# Fitting a helical minibinder to CutA

A tryptophan is the most distinctive residue of this site on CutA, a bacterial divalent-cation tolerance protein. It sits on a strand near a tyrosine and a cysteine, and the site extends from there across acidic loops to a pair of helices.

The target sequence is: MRDAFWVYVTAENEAEAKLIAKTVVEERLAACANLLGGIQSIYWWEGKVCEGEEVALVLKTSNARKTELIDRIKQLHSYDCPCIVCLPIADGNPGFLSWIAAETS

The starting design, a 94-residue minibinder, is: SEELAREAARHRERLRELSTANAEVFAAALEVGAPEEEARKPKKAIGRAVRHVHFELQGEPSREELDTIAGELRDISRAIAAFARELVLPYHHH

Predicted structure:
């Protein structure tokens, strides 16, 4: 069972993405954050296909912190239903995976 | 039609500016030690207004819709100013 998670988040803008990233890393809810930059989003909203610009970020966290991380991002986020999705990390550099667990303990 | 498209583009740009300002005011409120739970309320309310205007700007808005959007952008701007006045300024230089 993998203990580390790759968490994908989209934010409304760069200022929001940076605030989320800094806050959750400082609070030890994520070991690190990668700000991926601007993206184009295409999505359903109120029966219509909409387009917009967002900012993507990735967080790495442990299973122990995953639920608290999601809740914290929701609090910091401007959206009522933000994109926050977790993918278990199936494999990787063992030292890095151990580091994720160590920094979020 | 071409005039309407230019106005819609200006509104989209203004909306992006207001969206960023909302996030910046919220970050400032947290930095100066305002109660986070109180700061989340205006941040979320403004965020919902921003997303509503974003929805109205999908497609090709009519003249009437653009006039409504212009008013909504002004309301959002005022709400951000009030947010800063109420939740940043009182805690600045504490």
């Amino acid at each position: 069972m993998r203990d580390a998670f790759w968490v994908y988040v989209t934010a409304e803008n760069e200022a929001e993405a940076k605030l989320i990233a800094k806050t959750v890393v400082e609070e030890r809810l994520a070991a690190c954050a990668n700000l991926l930059g601007g993206i184009q989003s295409i999505y359903w909203w109120e029966g219509k296909v909409c387009e917009g610009e967002e900012v993507a970020l990735v967080l790495k966290t442990s299973n122990a912190r995953k639920t608290e991380l999601i809740d914290r991002i929701k609090q910091l986020h401007s959206y009522d239903c933000p994109c926050i999705v977790c993918l278990p990390i199936a494999d990787g550099n063992p030292g890095f995976l151990s580091w994720i667990a160590a920094e979020t303990s | 039609s071409e005039e309407l498209a230019r106005e819609a583009a200006r509104h989209r740009e203004r909306l992006r500016e207001l969206s960023t300002a909302n996030a910046e005011v919220f970050a400032a409120a947290l930095e100066v030690g305002a109660p986070e739970e109180e700061a989340r309320k205006p941040k979320k309310a403004i965020g919902r207004a921003v997303r509503h205007v974003h929805f109205e700007l999908q497609g090709e808005p009519s003249r009437e819709e653009l006039d409504t959007i212009a008013g909504e952008l002004r309301d959002i701007s005022r709400a951000i100013a009030a947010f800063a006045r109420e939740l940043v300024l009182p805690y600045h230089h504490h």

Every structure and every outcome described here is computed, not measured. Each mutant is made from, and compared with, the best design so far, called the parent sequence. Target residues are always marked as such, and all others belong to the binder.

## Helix 2 and the loop beyond it

Problem: Late in helix 2, what does H54→K do?

Solution: Predicted affinity holds steady. The histidine hydrogen-bonds to target Y43 and the backbone of target E51, whereas the lysine forms a salt bridge with target E12, which loses its packing with S19. One set of polar contacts appears to compensate for the other. The parent sequence keeps H54.

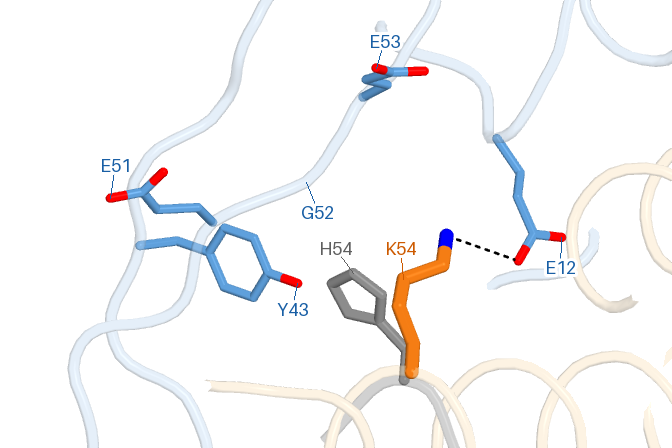
H54→K near target E12, Y43 and E51, with the old side chain in gray, the new one in orange and target residues in blue. The close-ups each come from a single predicted structure, whose polar contacts are dashed; the text counts only contacts that most of the models share.

Problem: Earlier in the same helix, how does R40→I fare?

Solution: The mutation is predicted to be harmless, but is not kept. The arginine rests against target Q75, close to the like charge of target R72. Isoleucine only grazes that glutamine, and A27 loses contact with target L19. Relief from repulsion may offset the lost packing.

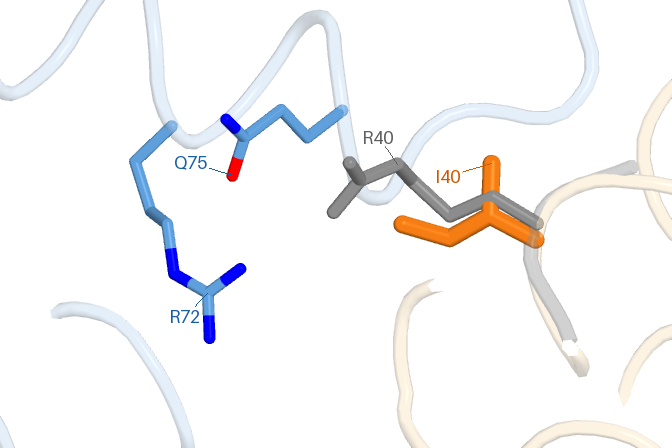
R40→I beside target R72 and Q75.

Problem: What follows from Q58→K, in the loop after helix 2?

Solution: Predicted affinity falls sharply, so Q58 stays. Both side chains hydrogen-bond to the backbone of target E51, but only glutamine lies against target K48 and C50. In the mutant, H54 also loses its bond to that backbone, F55 leaves target E46, and S19 stops packing against target E12. A positive charge near target K48 may unsettle this whole end of the interface.

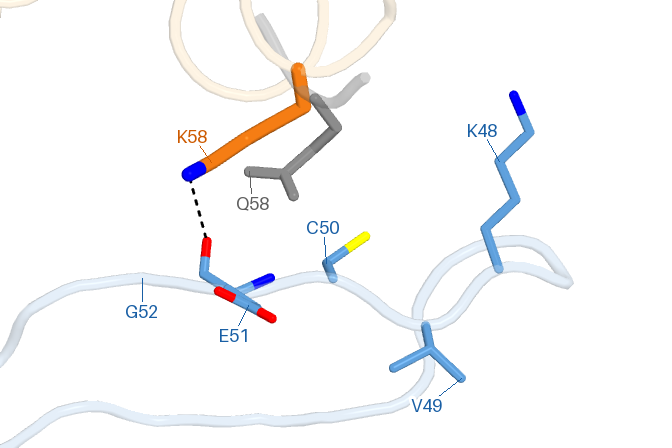
Q58→K alongside target K48, C50 and E51.

## Helix 1 and the front of helix 2

Problem: Does R16→H, in helix 1, make a difference?

Solution: The mutant ranks level with the parent sequence, which stands. Arginine only brushes target E53, and histidine only brushes target N13, so little seems to be traded.

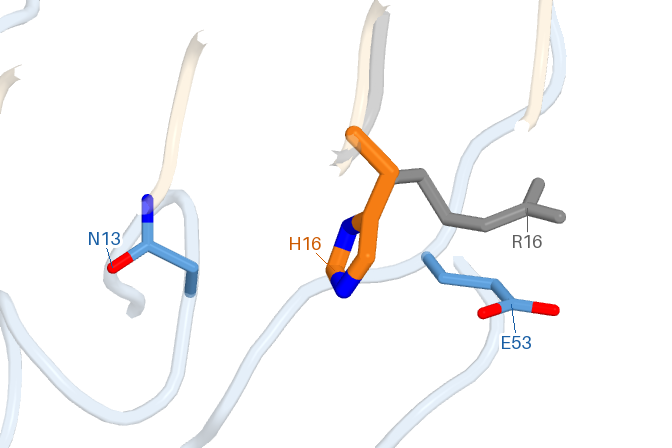
R16→H with target N13 and E53.

Problem: Near the start of helix 2, what is the effect of E36→I?

Solution: This mutant is expected to be a weaker binder and is dropped. The glutamate's salt bridge with target R72 gives way to isoleucine packing against target Q75. E37 gains a hydrogen bond to that glutamine and R40 is no longer near target R72, but K44 loses its bond to the backbone of target K74, and S19 its packing with target E12. The gains apparently cannot repay these losses.

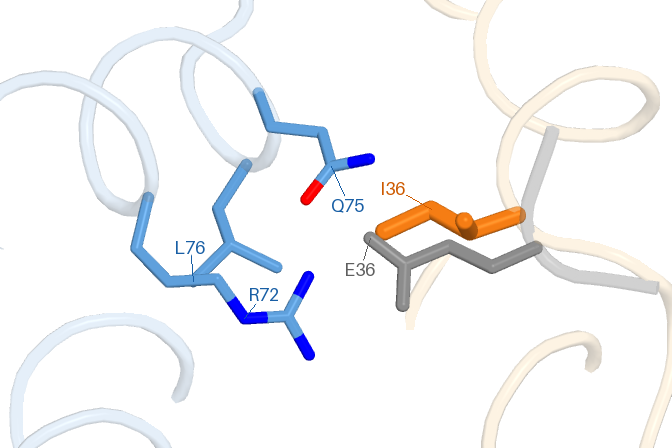
E36→I near target R72, Q75 and L76.

Problem: What happens when A27→F puts a large ring on helix 1?

Solution: The predicted effect is neutral, and alanine remains. Either residue sits against target L19, and the extra bulk finds no new partner.

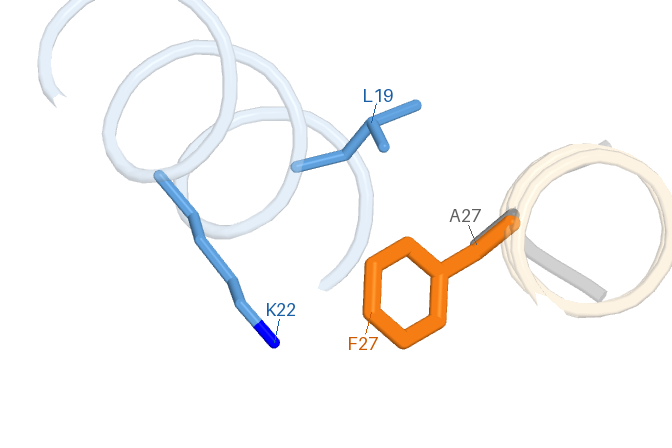
A27→F next to target L19 and K22.

## The binding face of helix 2

Problem: How does the middle of helix 2 respond to R48→P?

Solution: The mutant ranks far lower and is discarded. Arginine packs against target D80 and forms a salt bridge with it, while the proline mutant cannot be placed reliably on the target. Proline lacks both the charge and the backbone NH that a helix uses, so it probably costs the bridge and distorts the helix too.

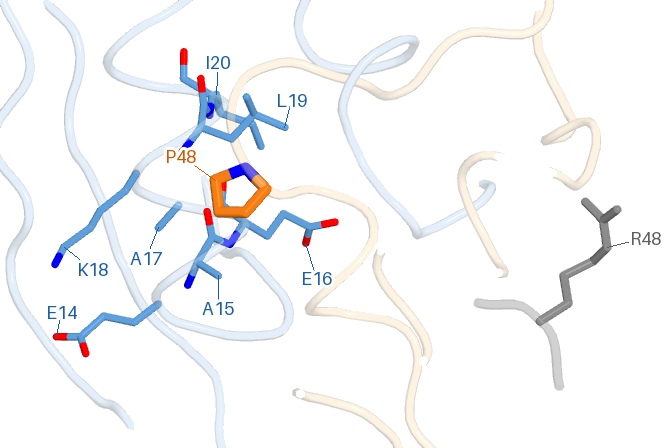
R48→P, laid onto the pose of the parent sequence, with target residues E14 through I20.

Problem: Toward the end of helix 2, what does F55→H bring?

Solution: Predicted affinity rises, and this mutant becomes the parent sequence. Phenylalanine lies against target W45, E46, K48 and C50. Histidine keeps the contacts with target W45 and C50, and both packs against and hydrogen-bonds to target Y43. A flat ring with polar nitrogens seems to suit this patch, whose aromatic residues carry hydrogen-bonding groups of their own.

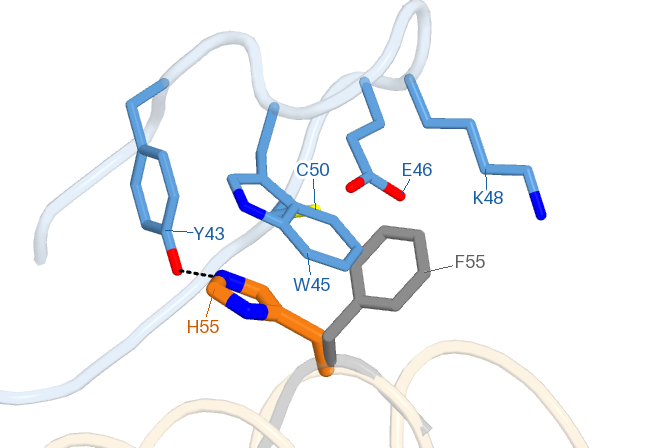
F55→H among target Y43, W45, E46, K48 and C50.

Problem: With H55 in place, what comes of R40→Q?

Solution: The predicted effect is negative, so arginine stays. Glutamine removes the positive charge near target R72 but hardly reaches target Q75. Isoleucine makes a similar trade at no cost in the earlier parent sequence, so these contacts alone do not explain the decline.

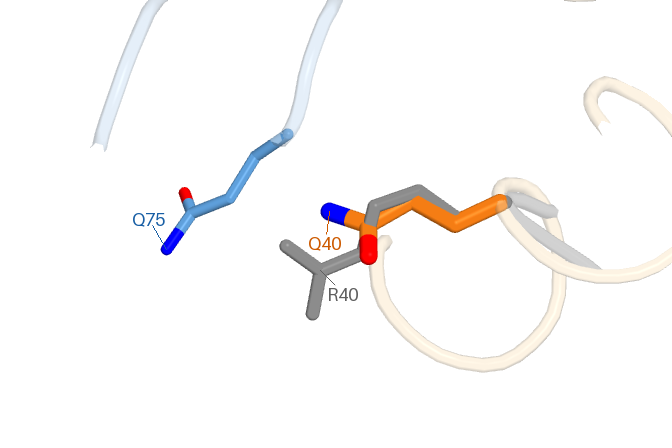
R40→Q beside target Q75.

Problem: What about R48→K, which exchanges one basic side chain for another?

Solution: The mutation is predicted to be harmful and is left behind. Lysine makes only glancing contact with target D80, without the salt bridge. K44 also loses a hydrogen bond to the backbone of target Y79, and A27 parts from target L19. Arginine's longer reach and broad guanidinium group probably matter here, beyond its charge.

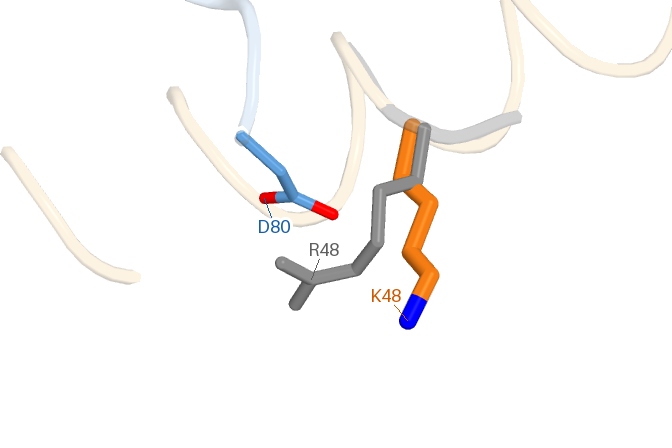
R48→K with target D80.

Problem: How does the same exchange play out as R40→K?

Solution: This mutant ranks lower and is not adopted. Lysine still packs against target Q75, the close approach to target R72 disappears, and H55 gains a hydrogen bond to target W45. These changes look favorable and leave the result unexplained.

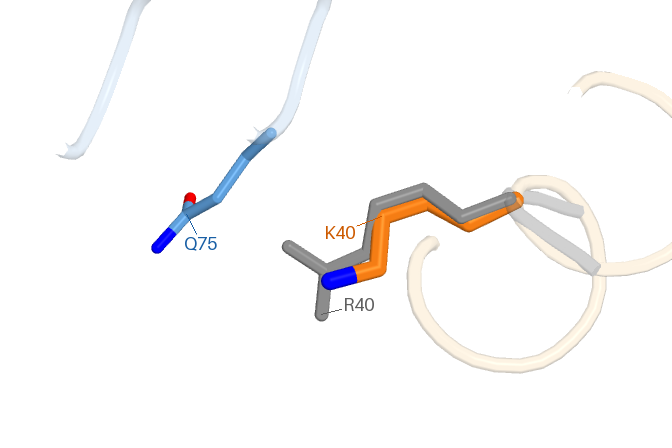
R40→K next to target Q75.

Problem: Back at the far end of helix 2, what does H55→A do?

Solution: Predicted affinity falls, and H55 is retained. Alanine gives up the hydrogen bond to target Y43 and the packing against target Y43, W45 and C50. Its backbone bonds to target K48 instead, while R51 settles against target W45 and H52 engages target E46. These substitutes seem to be worth less than the ring.

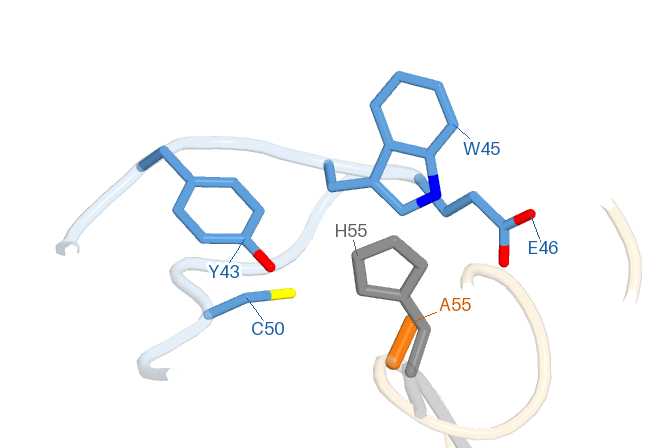
H55→A among target Y43, W45, E46 and C50.

## The flanking helices

Problem: In helix 1, what is the result of R16→K?

Solution: A weaker binder is expected, so R16 stays. Lysine turns a marginal contact with target E53 into a salt bridge. However, H55 loses its contacts with target Y43 and C50, hydrogen bond included, and leans on target K48. The new bridge may come at the price of a more valuable arrangement around H55.

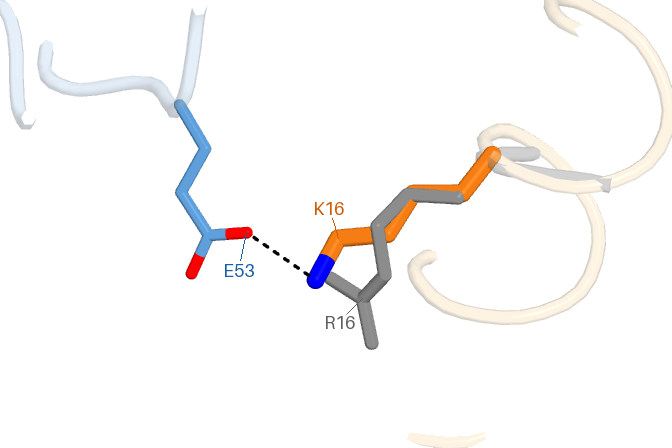
R16→K near target E53.

Problem: Over in helix 3, does A81→S matter?

Solution: Predicted affinity is essentially unchanged, and the mutation is not carried forward. Neither alanine nor serine makes lasting contact with the target.

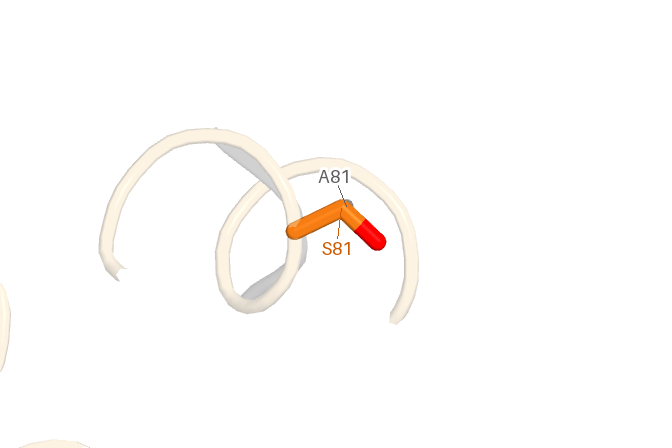
A81→S, with no target residue close enough to be drawn.

## Opposite the target's loops and helices

Problem: What does R51→E, a charge reversal in helix 2, produce?

Solution: The predicted effect is strongly negative, and arginine remains. R51 lies against target Y79, which glutamate scarcely reaches, and A27 loses target L19 as well. Arginine's flat, positive tip suits an aromatic ring. The shorter glutamate probably forfeits that fit, and may also be repelled by nearby target E12.

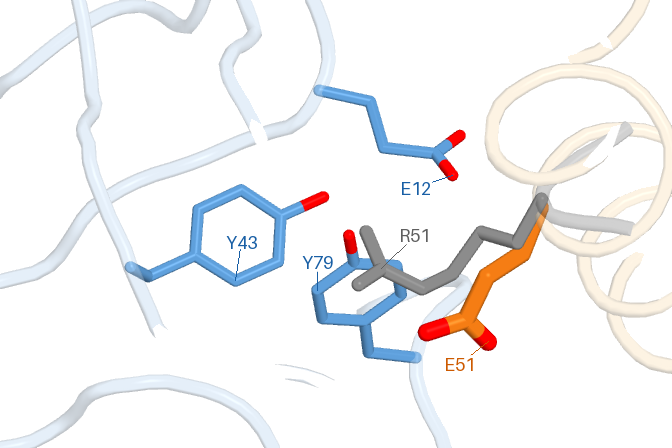
R51→E with target E12, Y43 and Y79.

Problem: Two turns earlier in helix 2, how does K43→Y fare?

Solution: This mutant is expected to be a stronger binder and becomes the parent sequence. Lysine hydrogen-bonds to the backbone of target Q75, L76 and H77, and packs against target H77 and S78. The binder's new tyrosine keeps the contact with target S78 and hydrogen-bonds to target E16. Elsewhere, H55 gains a bond to target W45, while A27 loses target L19 and K44 loses the backbone of target Y79. A rigid ring linking a target loop to a target helix may be worth more than the bonds of a flexible lysine.

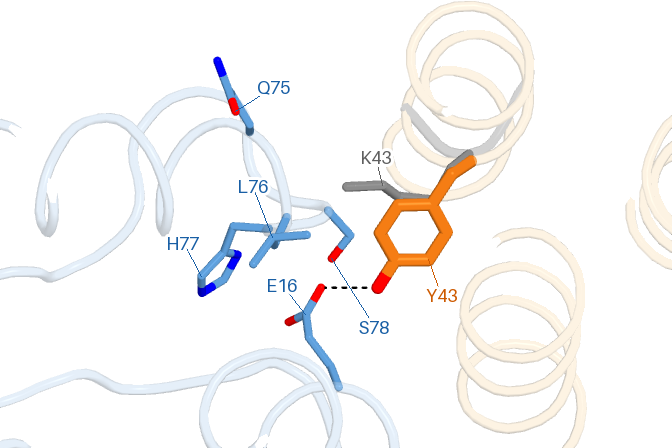
K43→Y among target E16, Q75, L76, H77 and S78.

Problem: What does a charge reversal in helix 1, E24→R, change?

Solution: The mutant ranks about the same, and the parent sequence keeps E24. Both side chains merely skim target A15, which suggests that charge matters little here. H55 loses its hydrogen bond to target W45 at no evident cost.

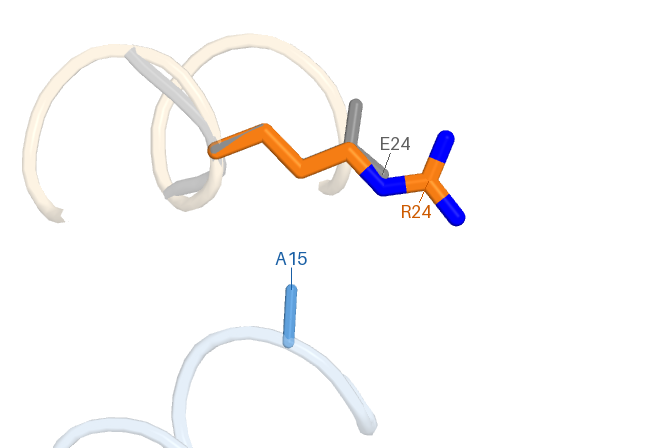
E24→R beside target A15.

## The whole interface

The best design carries F55→H/K43→Y, and its predicted affinity is far higher than that of the starting design. Its interface is modelled with confidence.

Its sequence is: SEELAREAARHRERLRELSTANAEVFAAALEVGAPEEEARKPYKAIGRAVRHVHHELQGEPSREELDTIAGELRDISRAIAAFARELVLPYHHH

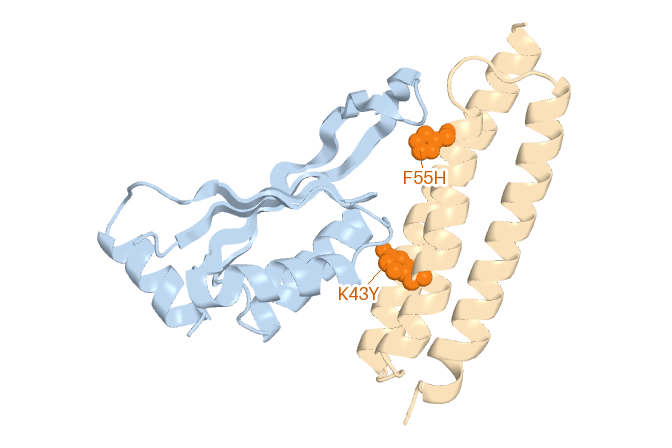
The final complex, with the target in pale blue, the binder in pale orange and the side chains of F55→H/K43→Y as orange spheres.

What, then, does CutA want from a binder? The predictions favor rings that both pack and hydrogen-bond: histidine at binder position 55, against target Y43, W45 and C50, and tyrosine at binder position 43, between target E16 and S78.

They also favor arginine at 48 for target D80, arginine at 51 for target Y79, glutamate at 36 for target R72, and neutral glutamine at 58 beside target C50 and E51. Arginine at 40 does better than glutamine or lysine, despite the like charge nearby. S19, A23, F26 and K44 complete the modelled interface, although no mutant tests them. Positions 24, 27, 54 and 81 each tolerate the substitution tried.

The predictions argue against proline at 48, an acid at 51, lysine at 58, isoleucine at 36 and removal of the ring at 55. Even exchanging arginine for lysine lowers predicted affinity at 16, 40 and 48. A new salt bridge is no guarantee of improvement either, so each added contact should be weighed against what it displaces, especially around target Y43 and W45.